How do you get a small helical protein to grip a surface made mostly of loops, where exposed aromatic and aliphatic side chains sit among amides and charges of both signs? Nonpolar groups need covering, while any polar group that gets covered needs a partner in place of water. That is the problem posed by this site on a TlpA family protein disulfide reductase from Myxococcales. The structures and binding outcomes described here all come from a prediction model, and none is measured.

The target sequence: MLRRRSLLHLATLLVLACGPSGGSTGPADGAGDAGGLDISLPNVDGELVTPTAESDQDVFVLAFWATWCQPCQQELTKMSGMYATRKERGLQIFAVSIDGPDTAAQVPTWVEREGYPFPVLLDRETQVLTRYNPRGDIPYYVVLDARGRVLKDHQGYMSGDMEELEAYLDSVLPSGS

The starting design, a 68-residue minibinder: MDELRREMEEYFRQLLEQGGDKTLTEMRAYMQQLYVDHGGSSEEDRRRFYEILDRLAERYEEFKRRRQ

Structure prediction before any mutation:
Amino acid sequence: MLRRRSLLHLATLLVLACGPSGGSTGPADGAGDAGGLDISLPNVDGELVTPTAESDQDVFVLAFWATWCQPCQQELTKMSGMYATRKERGLQIFAVSIDGPDTAAQVPTWVEREGYPFPVLLDRETQVLTRYNPRGDIPYYVVLDARGRVLKDHQGYMSGDMEELEAYLDSVLPSGS
Amino acid sequence: MDELRREMEEYFRQLLEQGGDKTLTEMRAYMQQLYVDHGGSSEEDRRRFYEILDRLAERYEEFKRRRQ
Repeated sequence: MLRRRSLLHLATLLVLACGPSGGSTGPADGAGDAGGLDISLPNVDGELVTPTAESDQDVFVLAFWATWCQPCQQELTKMSGMYATRKERGLQIFAVSIDGPDTAAQVPTWVEREGYPFPVLLDRETQVLTRYNPRGDIPYYVVLDARGRVLKDHQGYMSGDMEELEAYLDSVLPSGS
Repeated sequence: MDELRREMEEYFRQLLEQGGDKTLTEMRAYMQQLYVDHGGSSEEDRRRFYEILDRLAERYEEFKRRRQ
């Protein structure tokens, strides 16, 4: 009659040492600090989101828009197609609204109606946008790697722009097969 | 391009007549849509568009400062 089972399940110490690898520069800005993915913005439900906590992806796009920006909405429609076919290859997109107090309440309804397949964040004071684009103009997008380094940015929405972005994403994303 | 310039300037005139109720960013986004609607795609057209837009943006900022 052998009933000798010691359950030795010591809870693994879960110290996630995914801290910054080696000396971080000062807070706000530093050489080599892209600043992109160290943001915290509310989503449409008011929950704070940090892009890297929401997704473990290789390439991130921040697309800045507003409910009153028609060319931005055309851009997001094209990006929805890109995301649908590249999400499994390590692409994440965040649509970052700059709608201010007068229009921010429209954002949730707009997102529900349009059915954007990526998360939507609110940058109501345009603090994140002006970090990358001091003019504060939209449409604007920035492409970052998982460490928050800027790989590419672009201002405006013109013929050929989304094809150029699509080709660029294909060049930096892992091959799907 | 002369047609796009005229539309941009007409929109700008109307914006001022309405008291400048749009933000600078809203104005720029609308003018970007005018550019999209005209189908401009050459580097020359893009450069000309932004030259016009930047001049109108400076005038709009001046207009708003005087009214503040």

The binder uses its second and third helices. On helix 2, Thr25, Glu26 and Ala29 lie against the target's Trp68, Gln32 and Gln33 meet its Pro71, and Arg28 pairs with its Asp137. On helix 3, Arg46 and Tyr50 rest on the target's Met158, and Asp54 pairs with its Arg135. Each round alters the best design so far, which I'll call the reference, and is judged against it.

Round 1 is R46M, and the prediction for binding to the target is strongly unfavorable. The binder's Arg46, on helix 3, lies against the target's Met158. Methionine might seem a natural partner there, yet the variant has no reliable bound structure. That suggests arginine's polar tip contributes something a nonpolar chain cannot, and Arg46 stays.

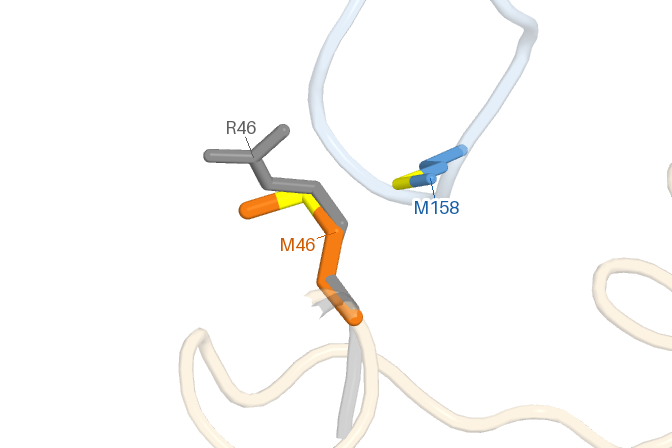
R46M near the target's Met158, overlaid on the earlier design's pose, with the old side chain gray, the new one orange and target residues blue. Only one of the repeated predictions is pictured each time, with dashes for its possible hydrogen bonds; only those that persist from model to model count as bonds in the text.

In round 2, Q33I appears to compromise predicted binding severely. The binder's Gln33 sits against the target's Gln70 and Pro71 and hydrogen-bonds to its Gln74. Isoleucine is shorter, branched and unable to make that bond, which may be why the model can no longer place the binder with confidence.

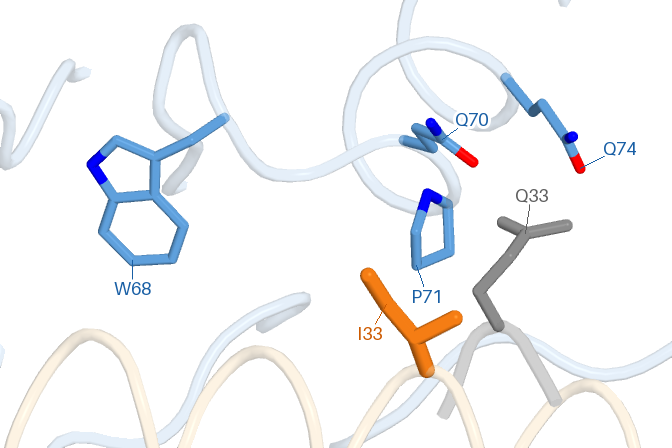
Q33I with the target's Trp68, Gln70, Pro71 and Gln74.

Round 3 pairs Q32R with Q33R, and the computed effect on binding is very detrimental. Both binder glutamines touch the target's Pro71, and Gln32 also hydrogen-bonds to the backbone of its Tyr157. No dependable complex emerges. Adjacent arginines may bring too much bulk and charge, though either could be responsible. The starting design remains the reference.

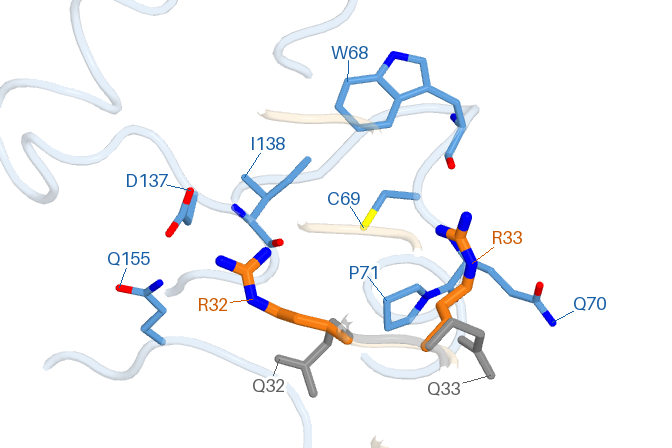
Q32R and Q33R overlaid on the earlier pose, near target residues including Gln70, Pro71 and Asp137.

In the T25L and Q32M variant of round 4, the predicted interaction with the target is strengthened. The binder's Leu25 lies on the target's Trp68 as threonine did, but offers the ring more hydrocarbon. Met32 gives up the hydrogen bond to the target's Tyr157 backbone, keeps Pro71 and reaches Met158. Better nonpolar coverage plausibly outweighs the lost bond, although the credit can't be divided. Both changes enter the reference.

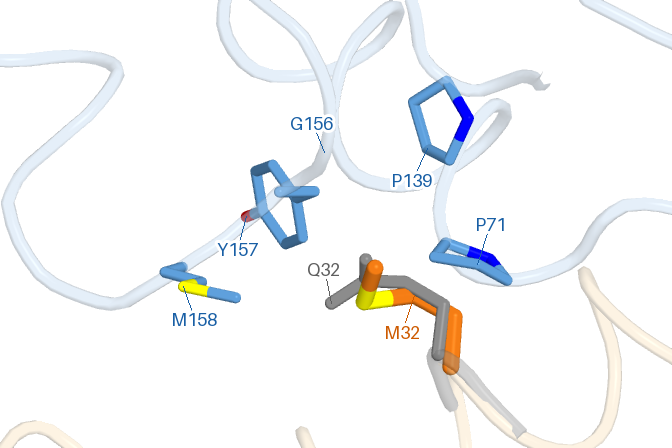
Q32M among the target's Pro71, Pro139, Gly156, Tyr157 and Met158.

The round 5 binder, with L25V and Y50L, is predicted to underperform the reference by a wide margin. Valine shortens the side chain covering the target's Trp68, while leucine removes an aromatic ring and its hydroxyl from helix 3, by the target's Met158. With no trustworthy pose to inspect, I can only suspect that one or both leave the surface poorly filled.

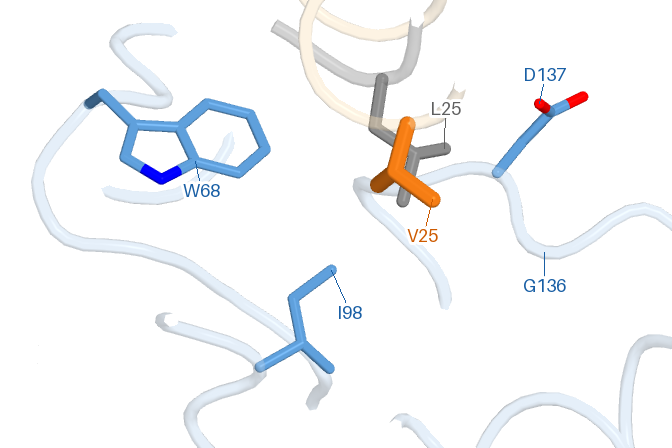
L25V with the target's Trp68, Ile98, Gly136 and Asp137.

Round 6 combines V36L and R46M, for a very unfavorable prediction. In the reference, the binder's Val36 only grazes the target's Gln74 and Tyr157, whereas Arg46 now hydrogen-bonds to the target's Gln155 backbone as well as touching Met158. Methionine cannot replace that bond, and the docking becomes uncertain. Since R46M was already damaging alone, this says little about Leu36.

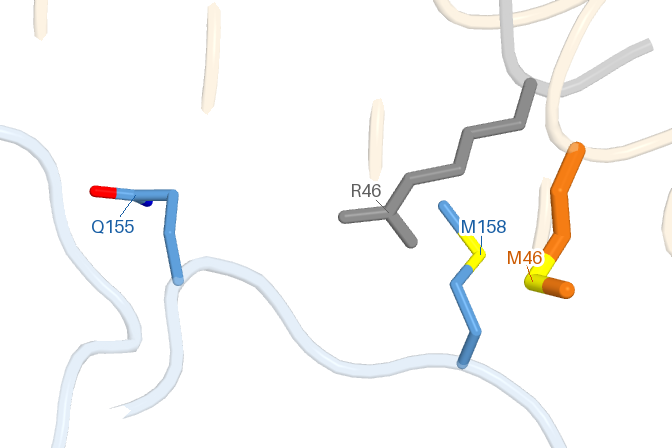
R46M beside the target's Gln155 and Met158.

Going by the model, G40F in round 7 appears to be neutral. The binder's Gly40, in the loop between helices 2 and 3, has no consistent target contact, and phenylalanine merely brushes the target's Met158 and Ser159. Elsewhere, the binder's Arg46 gains a hydrogen bond to the target's His154, while Tyr50 comes off Met158. The ring probably buries too little to matter, and glycine stays.

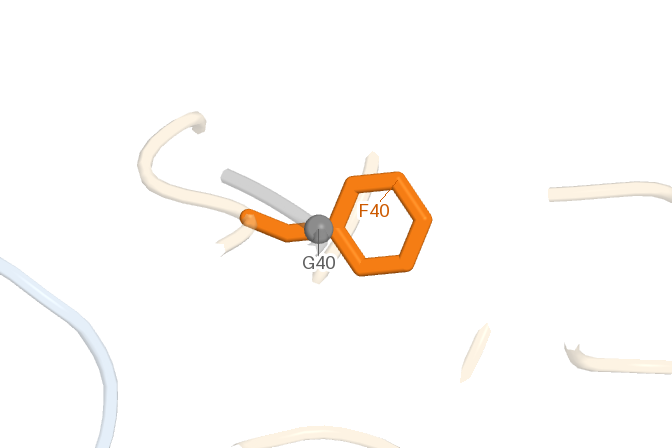
G40F, with no target residue close enough to be drawn.

Round 8 makes R28K, whose predicted effect on binding is favorable. The binder's Arg28 forms a salt bridge with the target's Asp137, but also sits near the positive charge of its Arg135. Lysine keeps the bridge without that close approach in this model, and the binder's Ser41 settles against the target's Ser159. A smaller cationic tip may fit this mixed-charge spot better, though later models put Lys28 near Arg135 too, so relief of repulsion is a tentative explanation. Lys28 is carried forward.

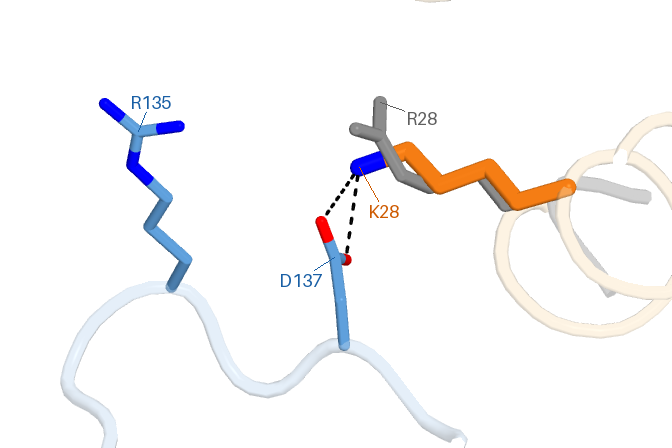
R28K with the target's Arg135 and Asp137.

With A29S and F49Q in round 9, the modelled interaction is greatly weakened. The binder's Ala29 nestles against the target's Trp68 and Cys69, and Phe49 on helix 3 touches its Met158. Both changes put polar groups into nonpolar contacts, and either might account for the lack of a credible complex.

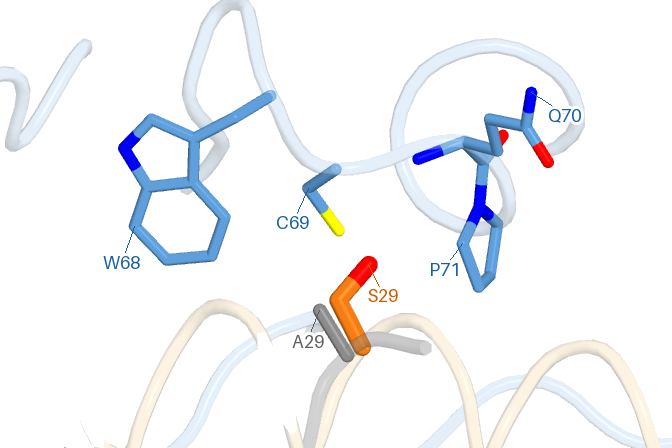
A29S with the target's Trp68, Cys69, Gln70 and Pro71.

In round 10, the binder with E26Q roughly matches the reference in predicted binding. Its Gln26 lies on the target's Trp68 just as glutamate does, although the contact between binder Ser41 and target Ser159 disappears. The two side chains have nearly the same shape, so the charge seems dispensable. With no gain, Glu26 stays.

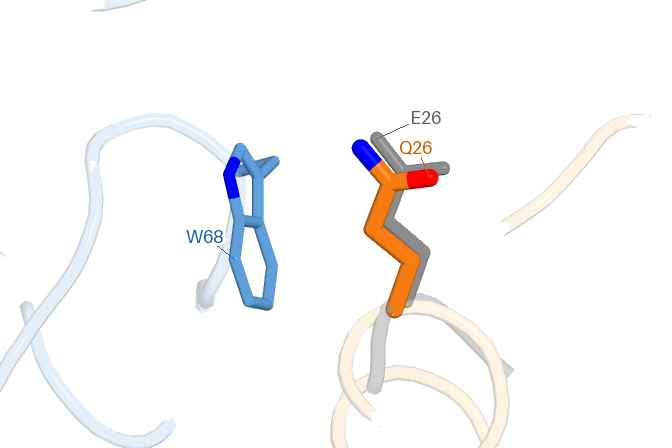
E26Q beside the target's Trp68.

For E26A in round 11, the prediction is sharply unfavorable. The binder's Ala26 still touches the target's Trp68. The Ser41 contact goes again, but it also went harmlessly with glutamine, so the contacts alone don't explain the drop. My inference is that a methyl group covers too little of the indole ring.

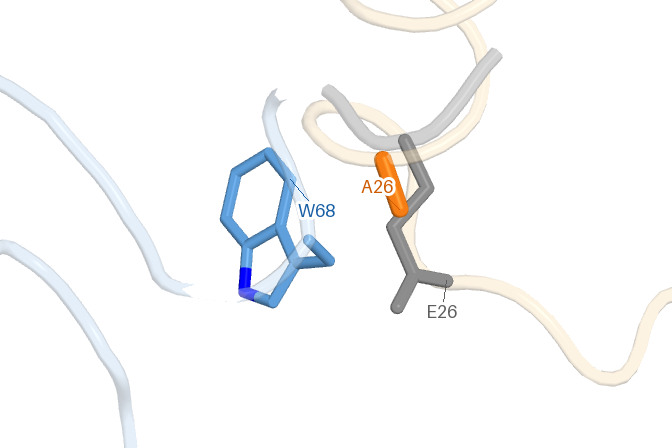
E26A beside the target's Trp68.

In round 12, Y35F appears to boost computed binding. Both rings, on the binder's helix 2, lie against the target's Met158, and dropping the hydroxyl may make this nonpolar contact easier to shield from water. The binder's loop contacts also change: Ser41 leaves the target's Ser159, and Gly40 forms a backbone-to-backbone hydrogen bond with it. Phe35 joins the reference.

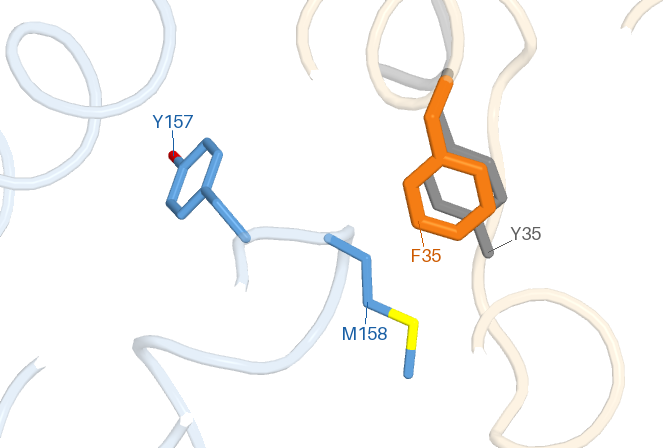
Y35F with the target's Tyr157 and Met158.

Round 13 returns to E26Q, now alongside Phe35, and its predicted effect is neutral. The binder's Gln26 holds the contact with the target's Trp68. The backbone bond from binder Gly40 to target Ser159 is lost at no evident cost, which makes me doubt that it explains the previous gain. The reference keeps Glu26.

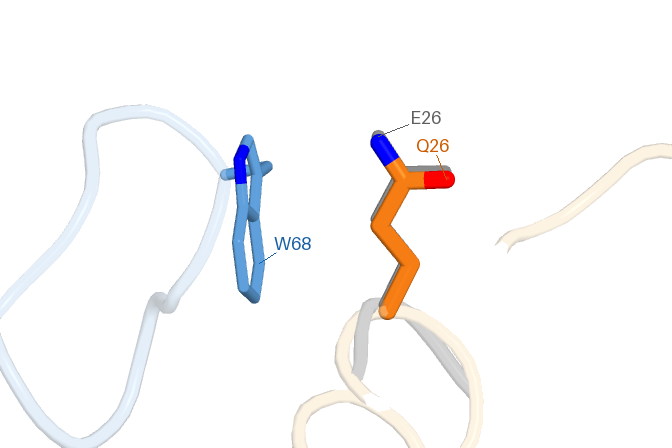
E26Q against the target's Trp68, in the Phe35 background.

In the round 14 variant, K28S with A29Y, the interaction is predicted to be much weaker. Serine cannot reproduce the salt bridge from the binder's Lys28 to the target's Asp137, and tyrosine puts a large ring where Ala29 meets the target's Trp68 and Cys69. The model finds no convincing arrangement, and lost charge pairing or crowding could each be the cause.

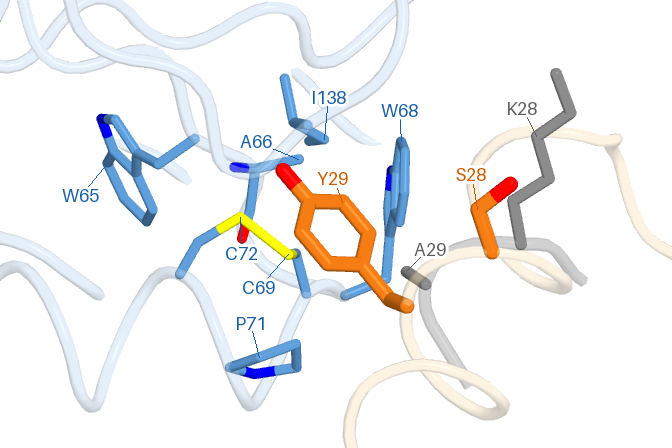
K28S and A29Y overlaid on the earlier pose, near target residues including Trp68, Cys69, Pro71 and Cys72.

The binder with E26I, in round 15, falls far below the reference in predicted binding. Its Ile26 still contacts the target's Trp68, so no missing contact accounts for this. Taken with alanine and glutamine, it suggests the position wants a long, polar-tipped side chain that is unbranched near the backbone, and that hydrophobicity alone is not enough.

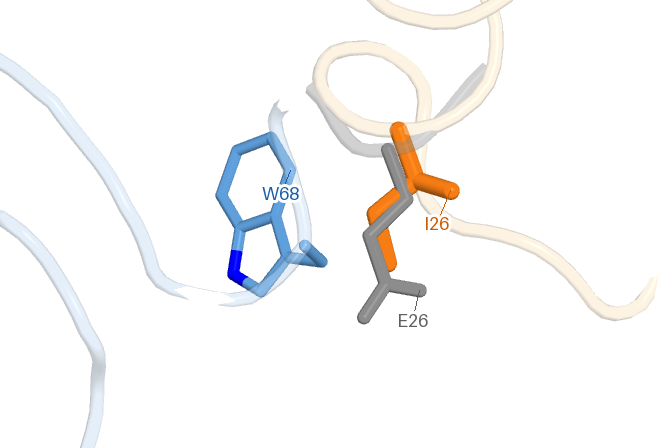
E26I beside the target's Trp68.

Round 16 is A29F, and the computed verdict is heavily unfavorable. Here position 29 changes by itself, and a well-defined complex is lost. The binder's alanine already reaches the target's Trp68 and Cys69 with just a methyl group, so a phenyl ring probably holds helix 2 away from the surface.

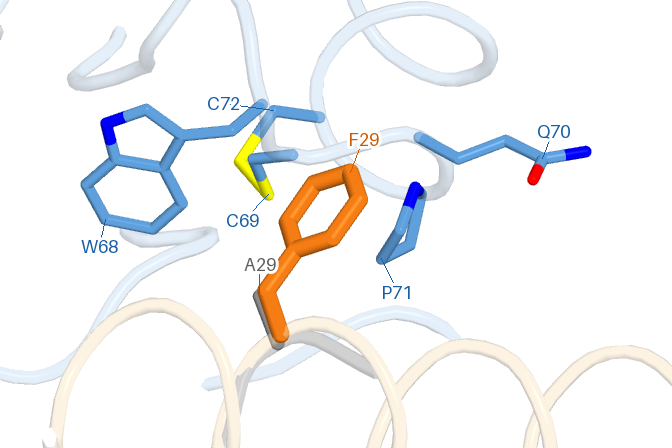
A29F overlaid on the earlier pose, with the target's Trp68, Cys69, Gln70, Pro71 and Cys72.

In round 17, A29L with R59E appears to undermine predicted binding badly, leaving the binder's placement unresolved. Its Arg59, on helix 3, makes no lasting target contact, while Ala29 sits right on the target's Trp68 and Cys69. Crowding by leucine is the likelier cause, but the charge reversal could also disturb the binder.

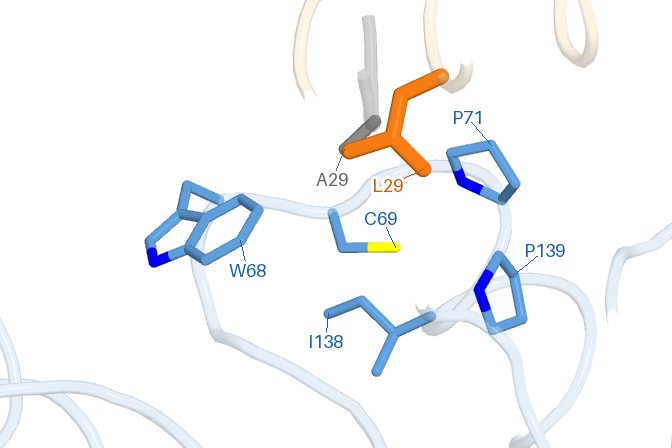
A29L among the target's Trp68, Cys69, Pro71, Ile138 and Pro139.

Round 18 combines E26A and G40E, with a markedly detrimental predicted effect. The binder's Ala26 remains on the target's Trp68, but Glu40 loses glycine's backbone bond to the target's Ser159, and Arg46 loses its bond to the target's Gln155 backbone. The binder's Met32, Phe49 and Tyr50 gain contact with the target's Met158, evidently without compensating. E26A was costly alone, so the part played by Glu40 is unclear. Neither change is kept.

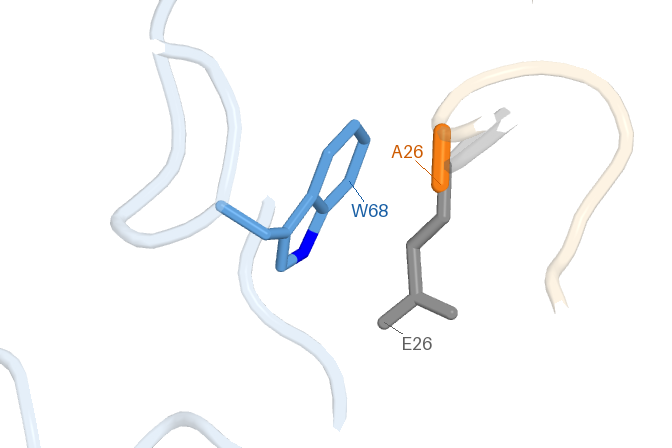
E26A next to the target's Trp68, in the variant that also carries G40E.

The best design overall is the round 12 reference, carrying T25L, R28K, Q32M and Y35F. It is predicted to bind far better than the starting design, with a confidently modelled interface.

Its sequence: MDELRREMEEYFRQLLEQGGDKTLLEMKAYMMQLFVDHGGSSEEDRRRFYEILDRLAERYEEFKRRRQ

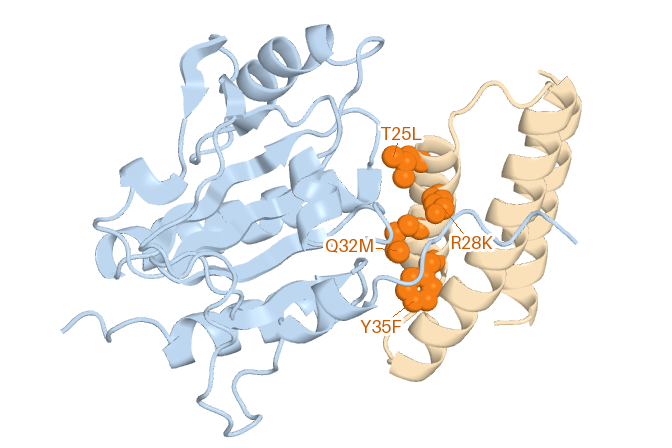
The final complex, with the target pale blue, the binder pale orange and side chains that differ from the start as orange spheres.

So what does this target want? The predictions favor a binder whose helix 2 fits closely over the target's Trp68 and Pro71. That means a small alanine at binder position 29, flanked by glutamate or glutamine at 26 and leucine at 25. Methionine at 32 covers the target's Pro71, Pro139 and Gly156 in the final model, though its benefit is seen only together with Leu25. Against the target's Met158, phenylalanine at 35 is preferred to tyrosine.

Around those contacts, the predictions favor polar side chains with specific partners: lysine at 28 for the target's Asp137, glutamine at 33 for its Gln74, and arginine at 46, which ends up hydrogen-bonded to the target's His154 and Gln155 backbone and salt-bridged to its Asp161. The binder's Tyr50 and Asp54 complete the interface at the target's Gln155 and Arg135, but neither is tested alone. The things to avoid are bulk at 29, alanine or isoleucine at 26, and nonpolar replacements for the hydrogen-bonding side chains at 33 and 46.